Designing a minibinder for a polysaccharide biosynthesis domain-containing protein from Rhodosorus marinus

Target sequence: MGSGKGGIIRGNAKKMADMENYENAEGLEMSWATEAMGFADRHWDLLTGLQDAKKMKVTSADAELYAAFRAAFPDLNVNVIDEEQMKSKEGKAKWRAFLDGFVKRYVEDDFNFGTLLRVDSSGKYEESNTTLVPRGQFYVIEIARNLEGFNVEL

Starting binder sequence: DDDDLEEELKQAIVILIIMYRDQAEKVKNSGLSDEEKEKKIEEIKQEYAGMIVKAIREYGFWIL

The predicted pose of the binder on its target:
């Protein structure tokens, strides 16, 4: 049932037809939720743990992902995310194409987990400064934040 | 429509995770032993995960 959509949260008539497998579906949902909850704490600990942000590795392919990201989004502001543009029909389509075409092959295991992303990189995880994005989108944005010097004073 | 419902669900999930983190921080700063802190944080984590799953199901969405 893996469609090519790659969304964080999905509804699908085919998946509703498969709901007879109730125990496995509930276990997957709980696993998704607990991973989403735990990931933000792990990321915050890394950011505040006195490590040099430019030396922080997010993936095994940070340099390659960063180069691809800036080729596709040369002017995107990673310091403060433009949520309205990102949530727009055009923004979602461009991000989906980029994630599926380039990022997915580097982060396949957790590509579709929902992940908290701070809107303003100078702030902390709080309601007014947090959005939910696919894990792959989190990776490329946070790689760029590290390399461009935005994750420095936390 | 589905885009609006998805954004509402995302906002609900963000709020629930932030509430979890706030309550976990209170436990971390308490006078409980490390073992008691770990156990209580795990209980809170399971409670909030259940609320997230309930929200996903109420909006009619599923996870791959």
């Amino acid at each position: 049932m893996g469609s090519g959509k790659g969304g964080i949260i999905r509804g699908n008539a085919k998946k509703m037809a498969d709901m007879e497998n109730y125990e496995n579906a509930e276990g997957l949902e709980m696993s998704w939720a607990t991973e989403a909850m735990g990931f933000a704490d792990r990321h915050w600990d890394l950011l505040t743990g006195l490590q040099d942000a430019k030396k922080m590795k997010v993936t095994s392919a940070d340099a390659e992902l960063y180069a691809a990201f800036r080729a596709a989004f040369p002017d995107l502001n990673v310091n403060v995310i433009d949520e309205e543009q990102m949530k727009s029909k055009e923004g979602k389509a461009k991000w989906r194409a980029f994630l599926d075409g380039f990022v997915k092959r580097y982060v396949e295991d957790d590509f579709n987990f929902g992940t908290l992303l701070r809107v303003d990189s100078s702030g902390k995880y709080e309601e007014s400064n947090t959005t939910l994005v696919p894990r792959g989108q989190f990776y490329v944005i946070e790689i760029a934040r590290n390399l461009e010097g935005f994750n420095v004073e936390l | 429509d589905d885009d609006d419902l998805e954004e509402e669900l995302k906002q609900a999930i963000v709020i629930l995770i932030i509430m979890y983190r706030d309550q976990a921080e209170k436990v971390k700063n308490s006078g409980l032993s490390d073992e008691e802190k770990e156990k209580k944080i795990e209980e809170i984590k399971q409670e909030y995960a259940g609320m997230i799953v309930k929200a996903i199901r109420e909006y009619g969405f599923w996870i791959l």

Every structure here, and every gain, loss or tie, is a computed estimate rather than a measurement.

Q: The starting binder is the reference, the design to beat. Is the pair of mutations Gly60Lys and Phe61Ala positive, negative or null for predicted affinity?

A: Strongly negative, most likely. In the reference, Gly60 sits in a loop grazing target Gly11 and Met16, and Phe61, on the binder's strand, rests against target Ile9. The variant cannot be placed reliably on the target. Crowding the loop or removing the aromatic ring could each be responsible.

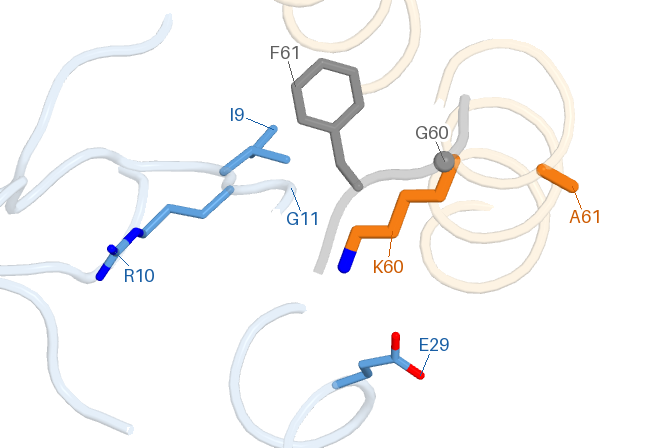
Phe61Ala and Gly60Lys laid onto the earlier pose near target Ile9, Arg10, Gly11 and Glu29, with old side chains gray, new ones orange and target residues blue. These views use one predicted model apiece and draw its polar contacts as dashes; the description keeps to bonds found in a majority of the models.

Q: If the Val14Ala and Ile18Met variant were built, would it beat the reference at binding?

A: Probably not; they are predicted to be even. Both positions lie on the binder's first helix. Val14 contacts target Thr130, Thr131 and Leu132, whereas alanine only brushes target Leu116. Methionine at 18 keeps target Glu126 and trades Tyr125 for Glu127. Binder Lys28 also gains a salt bridge to target Asp41, so gains may offset losses. The reference stays.

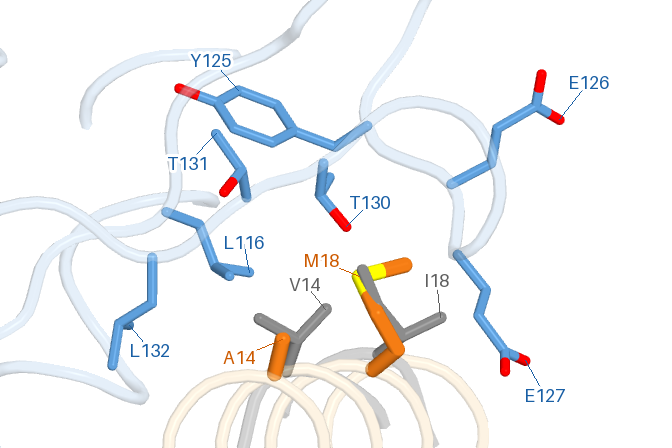
Ile18Met and Val14Ala with target Leu116, Tyr125 to Glu127 and Thr130 to Leu132.

Q: With Ile18Arg in the binder, would the modelled complex be more or less stable?

A: Much less stable. Ile18 lies against target Tyr125 and Glu126, and with arginine no dependable pose emerges. Nearby glutamates might seem to invite a positive charge, but this spot apparently suits nonpolar packing better.

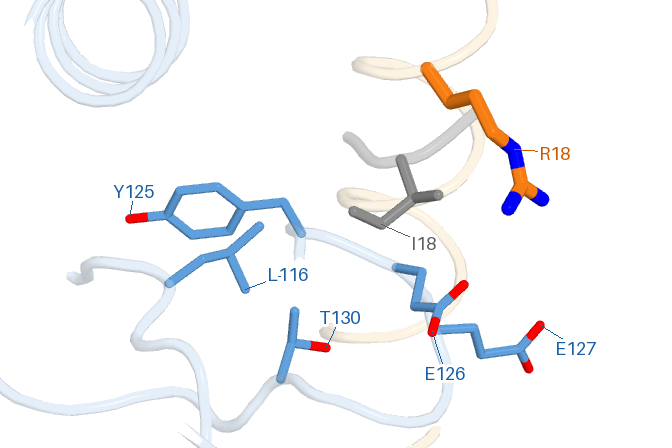
Ile18Arg with target Leu116, Tyr125, Glu126, Glu127 and Thr130.

Q: Rate Ile13Gly as positive, negative or null for predicted affinity.

A: Strongly negative, most likely. Ile13, on the first helix, nestles against target Trp32 and Leu132. Glycine holds no steady contact, the binder shifts, and its Ile17 and Ile52 lose target Ala36 and Met37, respectively. Glycine probably leaves a hydrophobic cavity and may also loosen the helix.

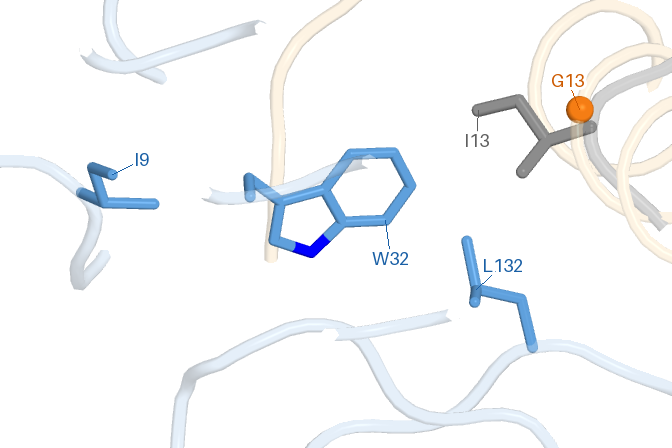
Ile13Gly with target Ile9, Trp32 and Leu132.

Q: Would a variant with Ile18Val and Arg57Ala outbind the reference?

A: Probably not; the prediction is a tie. Valine at 18 touches target Glu126 and Glu127 but leaves Tyr125. Alanine at 57, on the second helix, gives up the salt bridge to target Glu29, while binder Tyr20 gains a hydrogen bond to target Asp41. The bridge seems dispensable in this combination, and neither mutation is kept.

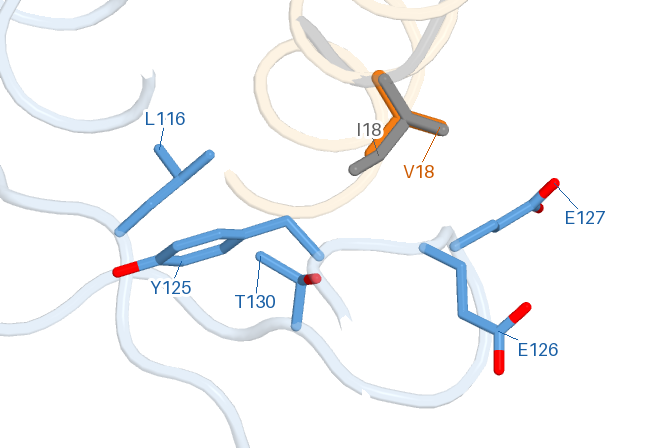
Ile18Val with target Leu116, Tyr125, Glu126, Glu127 and Thr130.

Q: If Glu7Tyr and Gly60Phe went into the binder, how would the complex's computed stability change?

A: It would fall sharply. Glu7, on the first helix, forms salt bridges with target Lys87 and Lys92, which tyrosine cannot do, and phenylalanine adds bulk to the loop. The variant has no trustworthy pose. Both replacements of Gly60 so far fare badly, suggesting a need for glycine's small size or flexibility, but each comes with a second mutation.

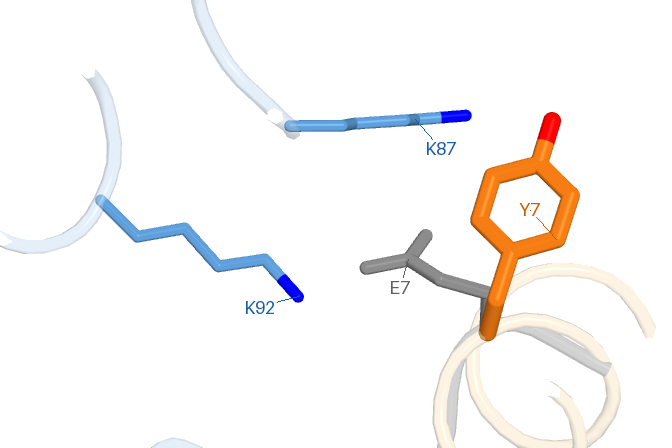
Glu7Tyr laid onto the earlier pose beside target Lys87 and Lys92.

Q: Rate Lys10Glu with Arg21Met as positive, negative or null for predicted affinity.

A: Positive, most likely, and this variant becomes the reference. Both sites are on the first helix. Lys10 touches target Ile8 and Leu132 but sits near the like-charged target Lys92; glutamate keeps Leu132 and ends that repulsion. Arg21 pairs with target Asp41 and contacts Tyr125, while methionine settles against target Ala40, Trp44 and Tyr125, a patch suited to a flexible nonpolar chain. Binder Lys28 takes over the bridge to Asp41, and binder Glu7 loses its bridges. Either mutation, or both, could supply the gain.

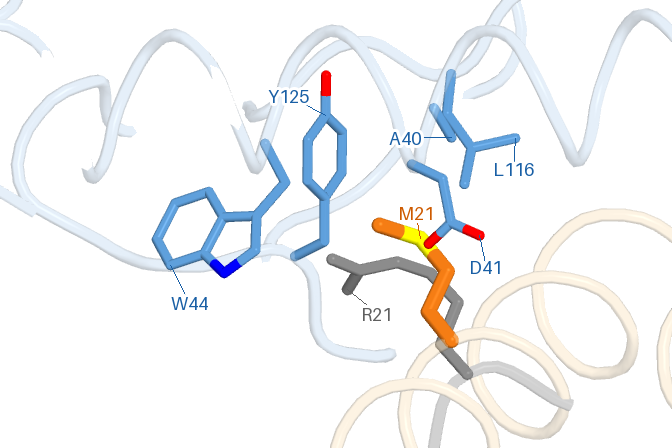
Arg21Met with target Ala40, Asp41, Trp44, Leu116 and Tyr125.

Q: Assuming the Ile18Phe variant were built, would it bind better than the reference?

A: Probably not; it is predicted to fall short. Ile18 now contacts target Tyr125, Glu126 and Thr130, and phenylalanine adds Leu116 and Glu127. However, binder Val14 loses target Thr130 and binder Ile17 loses target Met37. The ring may gain its contacts by disturbing its neighbors' fit.

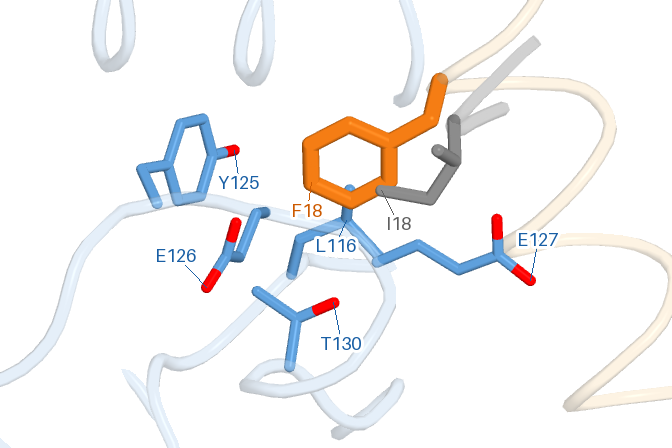
Ile18Phe with target Leu116, Tyr125, Glu126, Glu127 and Thr130.

Q: With Ile18Met and Arg57Phe, would the modelled complex be more or less stable?

A: Far less stable. Methionine keeps isoleucine's contacts and adds target Glu127. Phenylalanine at 57 swaps the salt bridge to target Glu29 for contact with target Met16 and Tyr22. Since Met18 was tolerated in an earlier pairing, suspicion falls on the bulky ring, though the contacts do not explain so large a drop.

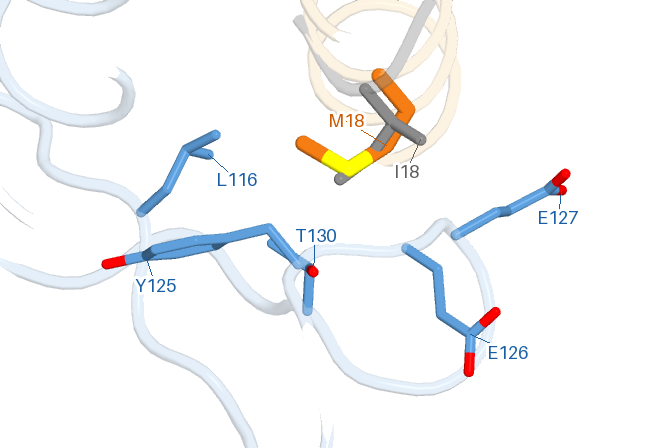
Ile18Met with target Leu116, Tyr125, Glu126, Glu127 and Thr130.

Q: Is Arg57Glu positive, negative or null for predicted affinity?

A: Null, most likely, so Arg57 stays. The salt bridge to target Glu29 gives way to a negative charge near target Glu26 and Glu29. Elsewhere, binder Glu6 gains a hydrogen bond to the backbone of target Gly7. As with alanine, the result suggests that charge at 57 matters little, perhaps because water screens it.

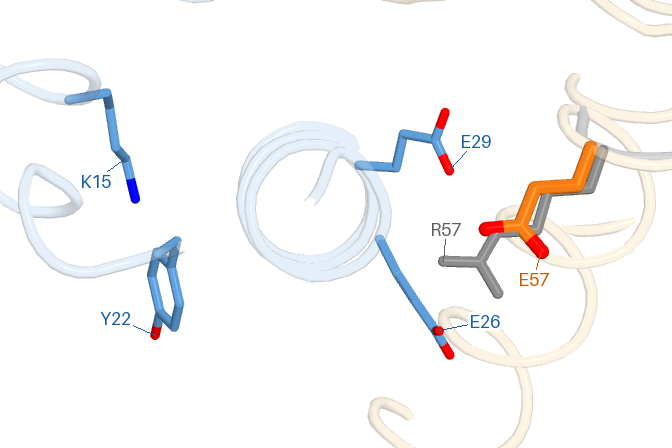
Arg57Glu with target Lys15, Tyr22, Glu26 and Glu29.

Q: Would a variant carrying Tyr20Leu and Gln46Ser beat the reference at binding?

A: Probably not; it is predicted to fall far short. Tyr20, on the first helix, leans on target Met37 and hydrogen-bonds to target Asp41. Leucine, lacking a hydroxyl, retains only Met37. Gln46, on the second helix, merely skims target Met30 and Thr34, and serine makes no lasting contact. Losing tyrosine is the likelier cause, but it is not tested alone.

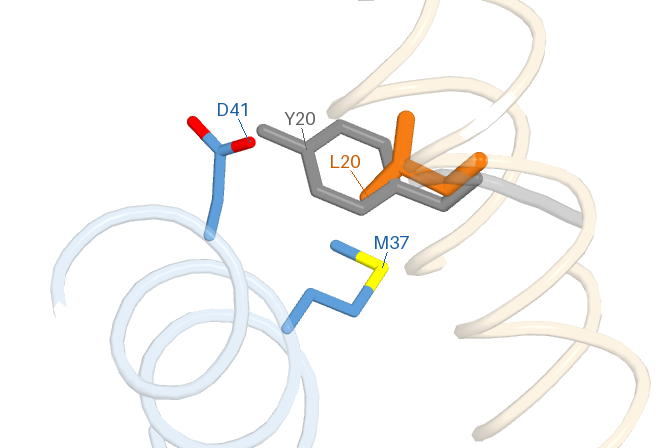
Tyr20Leu with target Met37 and Asp41.

Q: If Ile18Val alone went into the binder, would the modelled complex be more or less stable?

A: About equally stable, and Ile18 stays. Valine keeps target Glu126 and Thr130 but no longer reaches Tyr125. A slightly smaller branched side chain appears to serve here, where the larger phenylalanine and charged arginine do not.

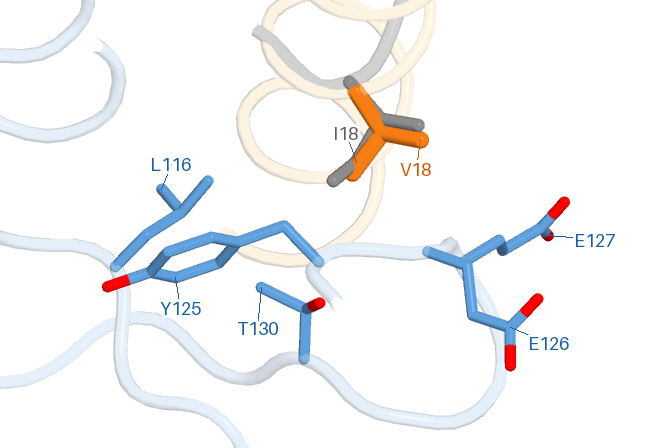
Ile18Val with target Leu116, Tyr125, Glu126, Glu127 and Thr130.

Q: Rate Tyr59Leu with Leu64Ile as positive, negative or null for predicted affinity.

A: Null, most likely. Position 59, on the second helix, has no steady target contact with either side chain. At the end of the binder's strand, Leu64 touches target Leu28, while isoleucine just grazes target Arg10 and Asn112. Neither side chain seems decisive, and the reference is unchanged.

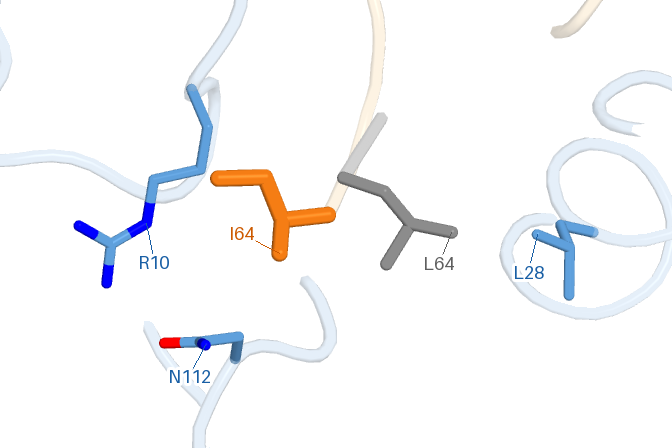
Leu64Ile with target Arg10, Leu28 and Asn112.

Q: Assuming the Glu6Leu variant were built, would it outbind the reference?

A: Most likely yes, by prediction, and it becomes the reference. Glu6, early in the first helix, makes only glancing contact with target Met1, Ser3 and Ile9. Leucine packs against target Ile8. Binder Asp2 gains a salt bridge to target Arg10, and binder Gly60 a backbone hydrogen bond to target Gly11, although binder Leu9 loses target Ile9. A nonpolar partner for Ile8 plausibly helps seat this whole stretch of the target.

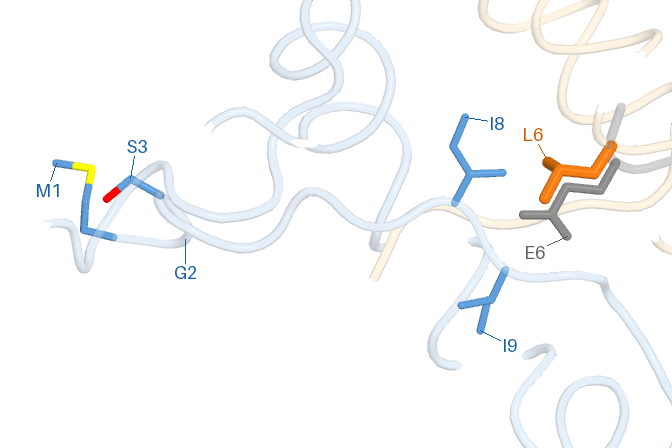
Glu6Leu with target Met1, Gly2, Ser3, Ile8 and Ile9.

Q: With Phe61Ala and Trp62Arg, would the modelled complex be more or less stable?

A: Less stable. In the reference, Phe61 lies against target Ile8, Ile9 and Arg10. Trp62 forms a backbone hydrogen bond with target Ile9 and also contacts Lys15, Met16, Met19 and Tyr22. Neither replacement holds on to the target, the pose shifts, and binder Asp2 and Leu6 lose their recently gained contacts. The rings probably anchor the strand, though their shares cannot be separated.

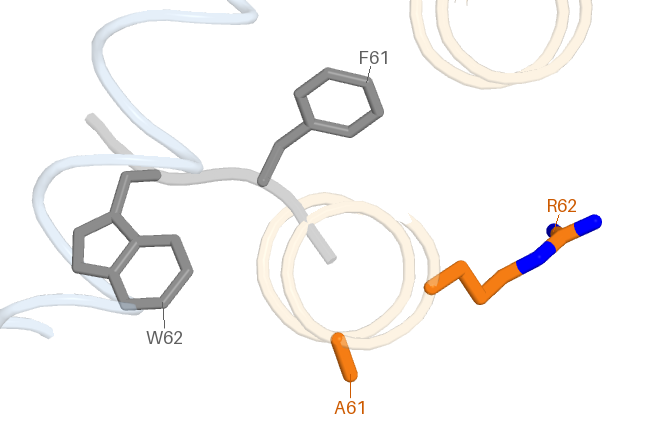
Trp62Arg and Phe61Ala, with the old binder laid onto the new pose and no target residues drawn.

Q: Rate Ile13Met with Val14Phe as positive, negative or null for predicted affinity.

A: Strongly negative, most likely. Methionine at 13 keeps target Trp32 but loses Leu132. Phenylalanine at 14 abandons target Thr130, Thr131 and Leu132 for Leu116, and binder Ile15 and Ile17 lose contacts too. This face of the helix may need compact side chains to sit close, but either mutation could be the cause.

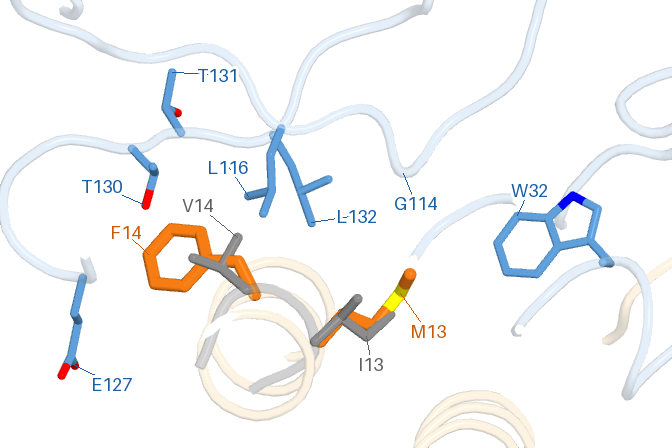
Val14Phe and Ile13Met with target Trp32, Gly114, Leu116, Glu127 and Thr130 to Leu132.

Q: If the Ile17Arg variant were built, would it beat the reference at binding?

A: Probably not; its predicted binding is far weaker. Ile17, on the first helix, fits among target Ala36, Met37 and Leu116. Arginine keeps those contacts and adds a hydrogen bond to the backbone of target Gly114, but that probably cannot repay burying a charge in nonpolar surroundings. Binder Leu6 and Gly60 also lose their holds on target Ile8 and Gly11.

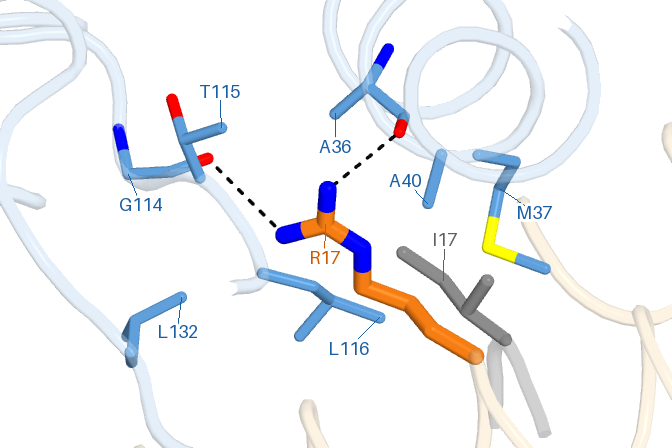
Ile17Arg with target Ala36, Met37, Ala40, Gly114, Thr115, Leu116 and Leu132.

The best design overall carries Glu6Leu, Lys10Glu and Arg21Met. It is predicted to bind far better than the starting binder, with a confidently modelled interface.

Final binder sequence: DDDDLLEELEQAIVILIIMYMDQAEKVKNSGLSDEEKEKKIEEIKQEYAGMIVKAIREYGFWIL

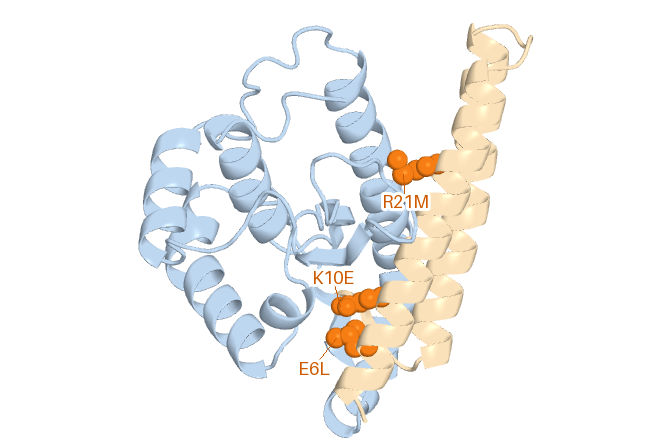
The final complex, with the target pale blue, the binder pale orange and side chains that differ from the start as orange spheres.

For this target, the predictions favor a close-fitting nonpolar face on the binder's first helix: Ile13 against target Trp32 and Leu132, Val14 by target Thr130 to Leu132, Ile17 among target Ala36, Met37 and Leu116, and isoleucine or valine at 18 by target Glu126. They favor leucine at 6 for target Ile8 and, as a pair, glutamate at 10 with methionine at 21, the latter against target Ala40 and Tyr125.

Paired mutations also suggest keeping Tyr20 for its hydrogen bond to target Asp41, glycine at 60, and the aromatic Phe61 and Trp62 along target Ile8 to Arg10. On the second helix, binder Tyr48, Ala49, Ile52, Val53 and Ile56 cover the target helix from Glu29 to Met37, though none is varied. Charge at 57 appears flexible.

The predictions argue against glycine at 13, arginine at 17 or 18, phenylalanine at 18 and, less certainly, phenylalanine at 14 or 57. They favor nonpolar side chains sized to their sites over ones that simply touch more of the target.